Engineer: The target is a DUF945 domain-containing protein from Methylococcaceae: MKFALSAVALALFGTFSPISQAQALNLPLQLDYGLIAKLVTNSLYTGAEHTADLWQDGAKCSYLKLANLKINGQAEQIRLTNDVQVQFGTKLGGQCVTVLKWQGVLETLQKPTLNADHSVLSLPVTQATAYDQQGHQVNISQLQDLLKRVVEPKLAGLSIDLNRLHGDMERNVSTWLPKTEAAQLSQWLNTLTINSAAANDQGIALQLGLDAPASTPAQAPSLALTASEQKQWQVIWKQWQGLLAKAINGLGKDQQNQALQTTLTAMLHESNTAFQAGLTAKNTTDNDPVREFFSHSWTTLTPQLKAFSQDLPGLEGFNYLGAIAATDVLYELDTKAAPLGITLSSDGLRKLARLLIAGKQQRT

The starting design is a 75-residue minibinder: DDDEFEELEEFMERDIDSGDSSSALLVVLAFFFSLMFFFVFGSNSNSKSSLRAFFRFLRFLISLFRAFDKDRRRR

Predicted complex (target, then binder):
Amino acid sequence: MKFALSAVALALFGTFSPISQAQALNLPLQLDYGLIAKLVTNSLYTGAEHTADLWQDGAKCSYLKLANLKINGQAEQIRLTNDVQVQFGTKLGGQCVTVLKWQGVLETLQKPTLNADHSVLSLPVTQATAYDQQGHQVNISQLQDLLKRVVEPKLAGLSIDLNRLHGDMERNVSTWLPKTEAAQLSQWLNTLTINSAAANDQGIALQLGLDAPASTPAQAPSLALTASEQKQWQVIWKQWQGLLAKAINGLGKDQQNQALQTTLTAMLHESNTAFQAGLTAKNTTDNDPVREFFSHSWTTLTPQLKAFSQDLPGLEGFNYLGAIAATDVLYELDTKAAPLGITLSSDGLRKLARLLIAGKQQRT
Amino acid sequence: DDDEFEELEEFMERDIDSGDSSSALLVVLAFFFSLMFFFVFGSNSNSKSSLRAFFRFLRFLISLFRAFDKDRRRR
């Protein structure tokens, strides 16, 4: 009895998630200074004139404000520079009397630091220096006291807390994942840790630790689409391409987007060829056209998105920089977790295509 | 099931028609990111629940990006 073909049917049986040995992954993630600057601006620079209004006394006659934040790397620390305006005053007869008013530049050096259980990354200040407008270091006693008591704690209060991130992810994920899949994702995210963090000249480089679920043994790849399935896929894909092409054409209405439009147009055309090859090829494990398409397209697109996003004021472009960081993590998972069945491949495309085809066919 | 596919198509088309060029960019990026996410994490996809999650994730990303764009315009 030769049922070698029935072994393929049994491999479609995707059966077990229980009690599997988790495997530790180490995932590099870089937080570029452009992204960090937008995070800092969003949390602290909320004043009416885009200032960080860090301190005011009860009489409202004394204050300290920062403006014009710049961030870069210095050695293994981050360097923040701010224009600083400080006023010390007292209230006499219902009027403020200014005792001291000063303007200059505040420089802080801050070292990325992990807490004992590696769940929180913080940015404690290691050095704070005030300069006058001529670049000379100054030492004003009242200012130095404010720097230590108020300014440094607020600048150091910028942190990444994985427990808070996990809580936020759970709330959002439960709105669009089934309960079982959401619980599995939550257990997986509970293993997330920051193994190391260091500043460099581009940003803060993180090494994330994650225990990937090894709950599913390697499964046979999905079969190539049949001729009938290919025809049905082409109908669906043509509709998606029409929507994307319309969106990409809209980018050309704004001259600053024409390089992005050109790149996305090429990406859309390349996706046709790559996805057709991924759906129909008999062997995709050595040279997976879907993986190659995404790798090539993202390598081309990323520097353009970075340049575009970094030139935008305020919070504009934050989503693009966040998308870059998230996509880099997905590529690291694809690279490091492929033996666990976590891989960017034509197998995923074939599964999606069959799900979409089945959804269009309402036959019982 | 197939209603969610058609609802997503209509949602994307309205967003493209009414948005400016930055809204259109966000739709295209959200689409390809959602494909990558599904292709990485969809290894046990055996039901309509996985497809529903893909559609809802894509709609969530488009709505999130659009909320940032609307907040920017109000300022």
């Amino acid at each position: 009895m030769k049922f070698a073909l029935s072994a393929v049917a049994l491999a479609l049986f995707g059966t077990f998630s229980p009690i599997s040995q988790a495997q530790a992954l180490n995932l590099p993630l870089q937080l570029d200074y452009g992204l960090i600057a937008k995070l800092v601006t969003n949390s602290l620079y909320t004043g009416a004139e885009h200032t960080a209004d860090l301190w005011q006394d009860g009489a409202k006659c004394s204050y300290l404000k920062l403006a014009n934040l710049k961030i870069n790397g210095q050695a293994e620390q981050i360097r923040l520079t701010n224009d600083v305006q400080v006023q010390f005053g007292t209230k006499l007869g219902g009027q403020c009397v200014t005792v001291l008013k000063w303007q200059g530049v505040l420089e802080t050096l801050q070292k990325p630091t992990l807490n004992a259980d590696h769940s929180v990354l913080s940015l404690p200040v290691t050095q704070a220096t005030a300069y006058d407008q001529q670049g000379h270091q100054v030492n004003i006693s009242q200012l130095q006291d404010l720097l230590k008591r108020v300014v440094e704690p607020k600048l150091a209060g910028l942190s990444i807390d994985l427990n808070r991130l996990h809580g936020d992810m759970e709330r959002n994920v439960s709105t669009w994942l089934p309960k079982t899949e959401a619980a599995q994702l939550s257990q997986w995210l509970n293993t997330l840790t920051i193994n190391s963090a260091a500043a460099n000249d581009q940003g803060i480089a993180l090494q994330l630790g994650l225990d990937a679920p090894a709950s599913t043994p390697a499964q046979a790849p999905s079969l190539a689409l049949t001729a009938s399935e290919q025809k049905q896929w082409q109908v669906i894909w043509k509709q998606w391409q029409g929507l994307l092409a319309k969106a990409i054409n809209g980018l050309g209405k704004d001259q600053q987007n024409q390089a992005l439009q050109t790149t996305l147009t090429a990406m859309l055309h390349e996706s046709n060829t790559a996805f057709q090859a991924g759906l129909t090829a008999k062997n995709t494990t050595d040279n997976d056209p879907v993986r190659e398409f995404f790798s090539h397209s993202w390598t081309t697109l990323t520097p353009q998105l970075k340049a575009f996003s970094q030139d935008l004021p305020g919070l504009e472009g934050f989503n693009y920089l966040g998308a870059i960081a998230a996509t880099d993590v997905l590529y690291e998972l694809d690279t490091k977790a492929a033996p666990l069945g976590i891989t960017l491949s034509s197998d995923g495309l074939r599964k999606l295509a069959r799900l979409l085809i089945a959804g269009k066919q309402q036959r019982t | 099931d197939d209603d969610e596919f058609e609802e997503l198509e209509e949602f994307m088309e309205r967003d493209i028609d009414s948005g400016d060029s930055s809204s259109a960019l966000l739709v295209v990026l959200a689409f390809f990111f959602s494909l990558m996410f599904f292709f990485v994490f969809g290894s046990n996809s055996n039901s309509k629940s996985s497809l529903r999650a893909f559609f809802r994730f894509l709609r969530f990303l488009i709505s999130l990006f659009r909320a940032f764009d609307k907040d920017r315009r109000r300022r």

How does it sit?

Analyst: All structures and binding effects here are predicted, not measured. The binder has three helices. The first lies along target W240, L243 and K246. The largely hydrophobic second meets target L244, F294, Y320 and L352, and the third reaches target W176, N319 and L356. Each trial is compared with the reference, the best design so far.

Engineer: What does F5->W + F55->L + F65->A do?

Analyst: Binder F5, in helix 1, touches target I236, W240, L356 and K360. In helix 3, F55 touches target L356 and F65 target N319. Predicted affinity decreases. W5 trades target I236 and K360 for R363, while L55 and A65 make no lasting contact. Lost packing is a plausible cause, though no substitution is isolated.

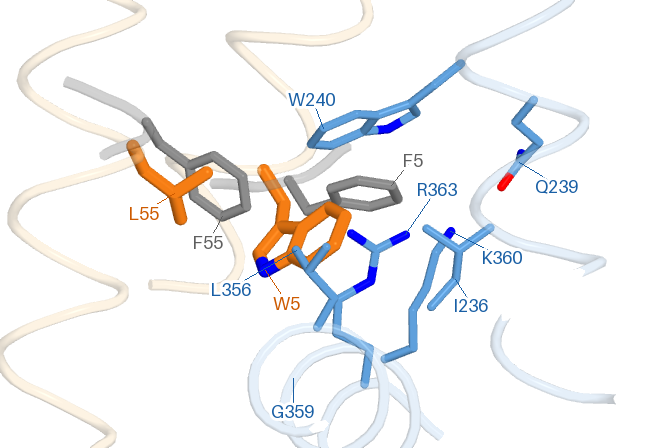
Binder F5->W and F55->L near target W240, L356 and R363, with old side chains gray, new ones orange and target residues blue. Throughout, dashed lines are the polar contacts of just the one model drawn; some don't hold up in repeat predictions, and the text doesn't count them.

Engineer: What about E9->Y?

Analyst: Binder E9, in helix 1, rests against target L243. The variant is a better predicted binder and becomes the reference. Y9 keeps that contact and adds target Q239, while binder E6 gains a salt bridge to target K360. An aromatic ring probably covers this partly nonpolar surface better than a carboxylate.

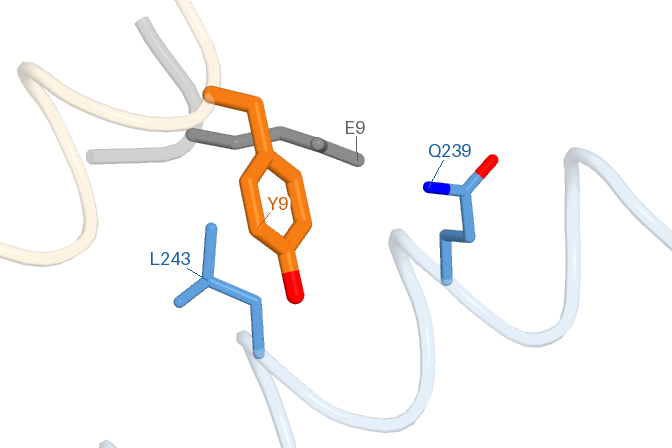
Binder E9->Y beside target Q239 and L243.

Engineer: And L25->Q?

Analyst: Binder L25, in helix 2, lies against target L251 and Y320. Predicted affinity decreases sharply. Q25 touches target L260 instead, and binder S21 loses its hydrogen bond to target D254. The likely cost is placing a polar amide among hydrophobic side chains.

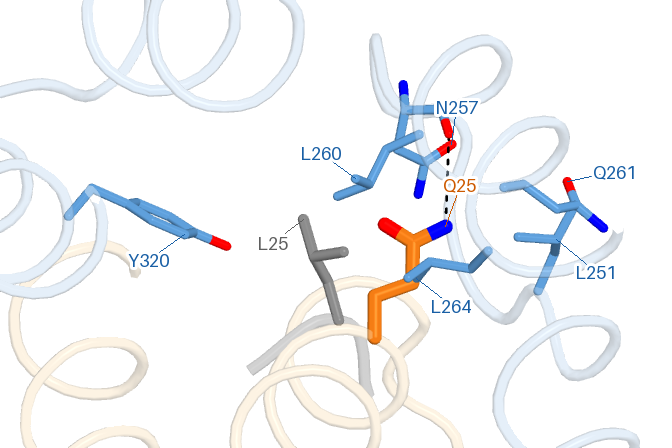
Binder L25->Q among target L251, L260 and Y320.

Engineer: How does S21->L + L26->R + F57->W fare?

Analyst: In helix 2, binder S21 touches target L251 and hydrogen-bonds to D254 and N257, while binder L26 meets target N319 and Y320. In helix 3, F57 contacts target L10 and W176. Predicted affinity is about unchanged, so the reference stays. L21 rests on target D254 without the hydrogen bonds, R26 grazes target Y320, and W57 adds target A11. Gains and losses may cancel.

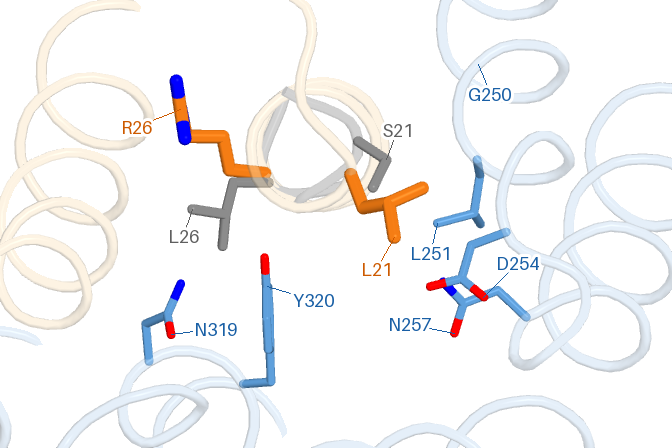
Binder S21->L and L26->R near target D254, N257, N319 and Y320.

Engineer: What happens with F31->S + R56->K + F68->M?

Analyst: Binder F31, in helix 2, nestles against target W237, W240 and L244. In helix 3, R56 touches target W176, and F68 target F3, F318 and N319. This variant is far less likely to bind, by the model. It cannot be placed reliably, so its contacts are unknown. Removing the ring at binder position 31 could empty a hydrophobic pocket, but the other substitutions may contribute.

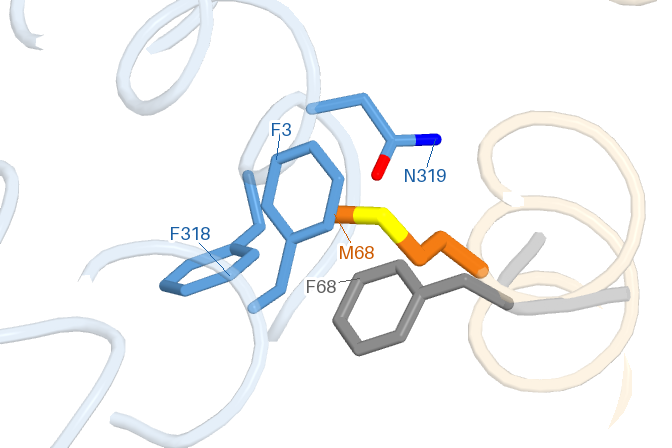
Binder F68->M, overlaid on the reference pose, near target F3, F318 and N319.

Engineer: What about S45->N?

Analyst: Binder S45, in the loop after helix 2, has no stable target contact. Predicted affinity stays about level, and the substitution is not kept. N45 only brushes target K351, so exchanging small polar residues here probably matters little.

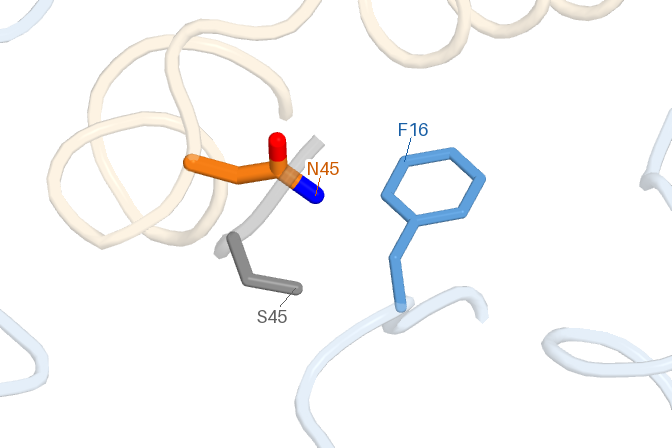
Binder S45->N near target F16, with the old binder overlaid on the new pose.

Engineer: And F41->L?

Analyst: Binder F41, late in helix 2, contacts target F13, G14 and I342. The variant is about as likely to bind, by the model, and the reference stands. L41 lightly touches target G14 and F16, and binder D3 gains a salt bridge to target R363. The ring seems dispensable when a hydrophobic side chain remains.

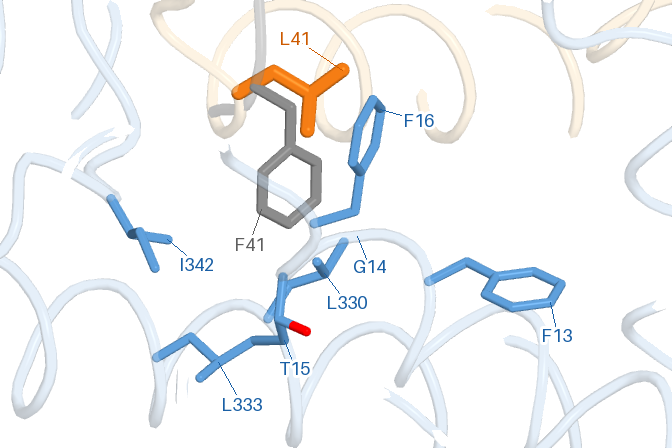
Binder F41->L near target F13, G14, F16 and I342.

Engineer: What does L26->Y + D71->K + R72->Y do?

Analyst: Binder L26 meets target N319 and Y320. Late in helix 3, D71 has no lasting partner, and R72 touches target L315 and E316. Predicted affinity increases, and all three substitutions join the reference. Y26 grazes target Y320, K71 remains free, and Y72 keeps only target L315. Elsewhere, binder I16 gains target K246 and binder A24 gains target L251. These contacts do not clearly explain the gain, and no single substitution can be credited.

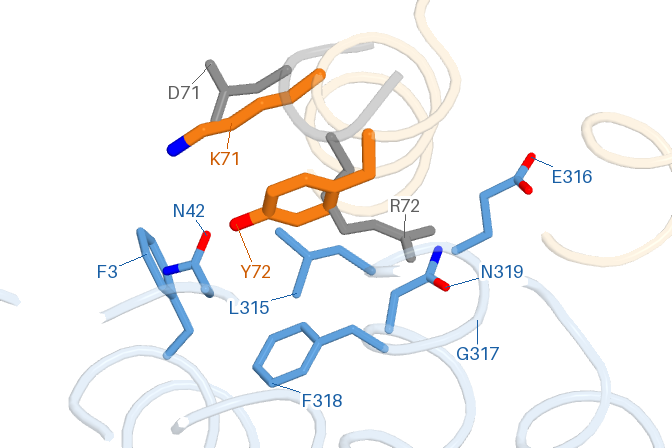
Binder R72->Y and D71->K near target L315, E316 and N319.

Engineer: How does L35->V + G42->L + R75->Q fare?

Analyst: In helix 2, binder L35 contacts target F275 and binder G42 skims target K351. The terminal R75 has no steady partner. The result is a poorer predicted binder. V35 meets target F294 and L352 instead, L42 brushes target L177, and Q75 stays free. Valine's shorter reach and lower helix propensity might be responsible, though its effect is not separated from the others.

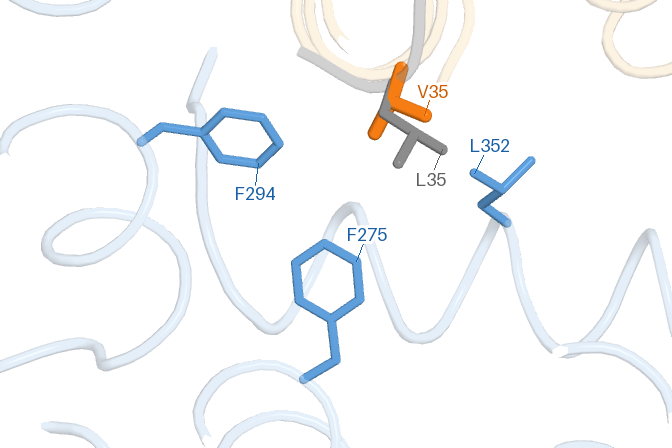
Binder L35->V among target F275, F294 and L352.

Engineer: What about F39->S + S43->E + A67->T?

Analyst: Binder F39, in helix 2, fills a pocket of target V290, F294, L344, G348, L349 and L352. Binder S43, in the loop, hydrogen-bonds with target G341 and K351, while binder A67, in helix 3, has no stable contact. Predicted affinity decreases. S39 only skims the pocket, E43 loses the hydrogen bonds and grazes target K351, and T67 stays free. Both the vacated pocket and the loosened loop could matter.

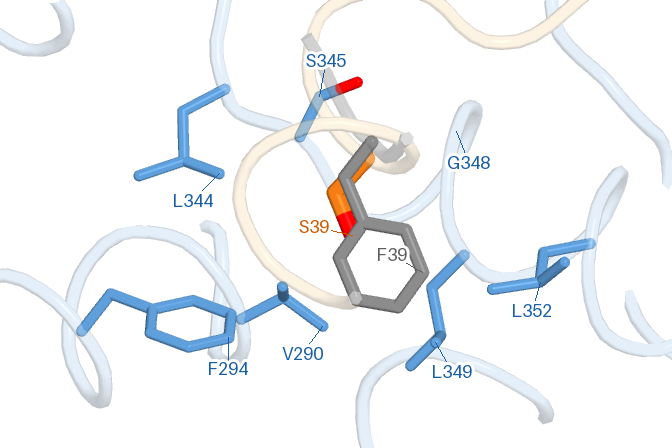
Binder F39->S among target V290, F294, L344 and L352.

Engineer: And F31->M + F37->L + F68->Y?

Analyst: Binder F31 sits against target W237, W240 and L244. Binder F37, also in helix 2, touches target A11, F13, G14 and L330, and binder F68 meets target F3 and N319. This is a far poorer predicted binder, with no dependable placement from which to read contacts. Binder positions 31 and 68 again change together, which suggests that at least one prefers phenylalanine, although F37->L may also hurt.

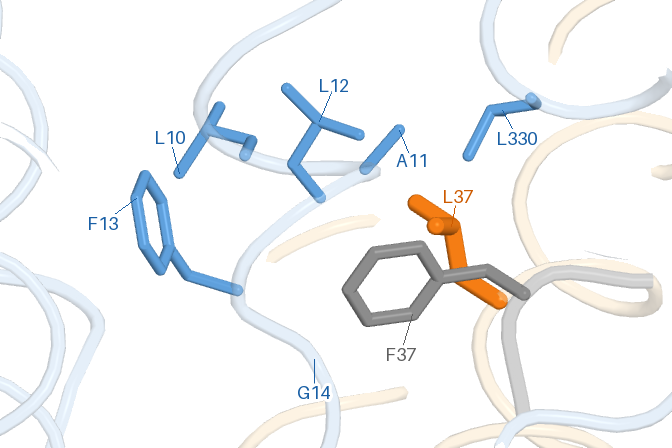
Binder F37->L near target A11, F13, G14 and L330.

Engineer: What happens with D69->F?

Analyst: Binder D69, in helix 3, makes no persistent target contact. By the model, the variant is much less likely to bind. F69 reaches target Y320, but binder S21, A24 and M36 lose contacts with target D254, L251 and T327, respectively. The added ring may shift how helix 2 sits, so a new contact can cost more than it brings.

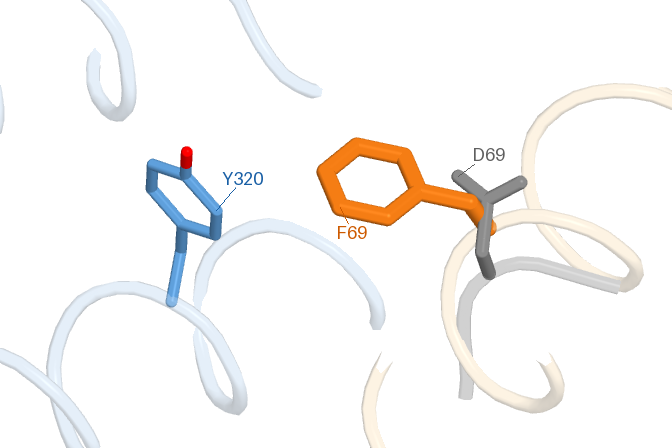
Binder D69->F beside target Y320.

Engineer: What does N44->R + S45->N + R75->Q do?

Analyst: In the binder's loop, N44 hydrogen-bonds to the backbone of target G341, and binder S45 now grazes target K351. Binder R75 is free. Predicted affinity hardly moves, so none is kept. R44 hydrogen-bonds instead to target T216 and the backbone of A214 and L340. Binder N45 brushes target K351 and L355, and binder Q75 target L315. The new polar contacts may simply replace bonds to water or to the old partner.

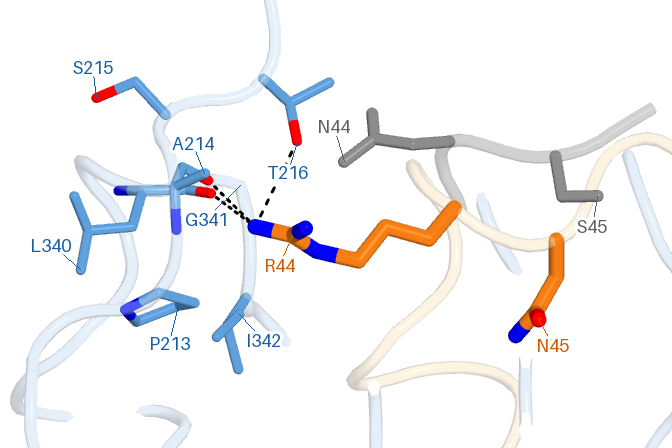
Binder N44->R and S45->N near target A214, T216, L340 and G341.

Engineer: How does E13->Q + F39->W + F41->L fare?

Analyst: Binder E13, in helix 1, touches target L243. Binder F39 occupies its pocket by target F294 and L352, and binder F41 meets target L12, F13, G14, L330, L333 and I342. Predicted affinity decreases greatly, and the pose is too uncertain to assign contacts. Since F41->L alone is neutral in an earlier reference, an oversized tryptophan is the likeliest explanation, though E13->Q is not excluded.

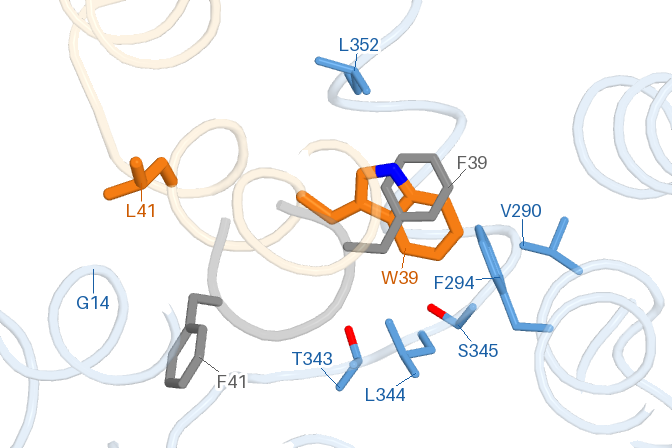
Binder F39->W and F41->L near target G14, F294, L344 and L352.

Engineer: Which design is best overall?

Analyst: The one carrying E9->Y + L26->Y + D71->K + R72->Y. It is a far better predicted binder than the start, with a confidently modelled interface: DDDEFEELYEFMERDIDSGDSSSALYVVLAFFFSLMFFFVFGSNSNSKSSLRAFFRFLRFLISLFRAFDKKYRRR

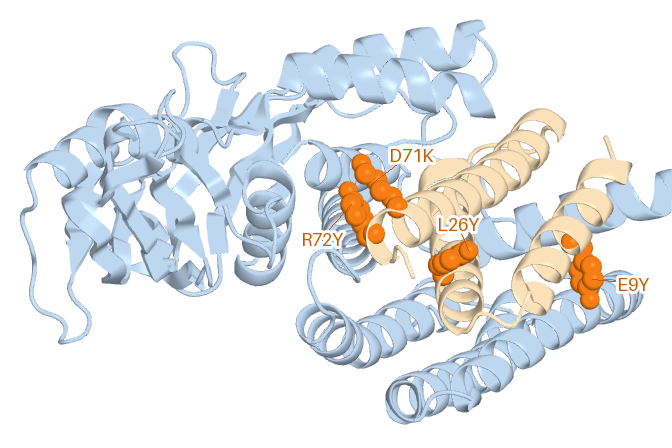
The final complex, with the target pale blue, the binder pale orange and side chains that differ from the start as orange spheres.

Engineer: What does this target want from a binder?

Analyst: The predictions favor a hydrophobic second helix, with leucine at binder position 25 against target L251 and Y320. Combined substitutions also point to keeping binder F31 against target W237 and W240, L35 against target F275, and F39 in the pocket by target F294. Binder F32 and M36 pack into the same surface, though no trial varies them.

On the flanking helices, the predictions favor tyrosine at binder position 9 over target Q239 and L243, and tentatively the original phenylalanines. Binder Y26, K71 and Y72 are favored as a set, while position 41 tolerates leucine and loop positions 44 and 45 accept other polar residues. The things to avoid are a polar side chain at 25, a bulky ring at 69 and, less certainly, anything much smaller or larger than phenylalanine at 39.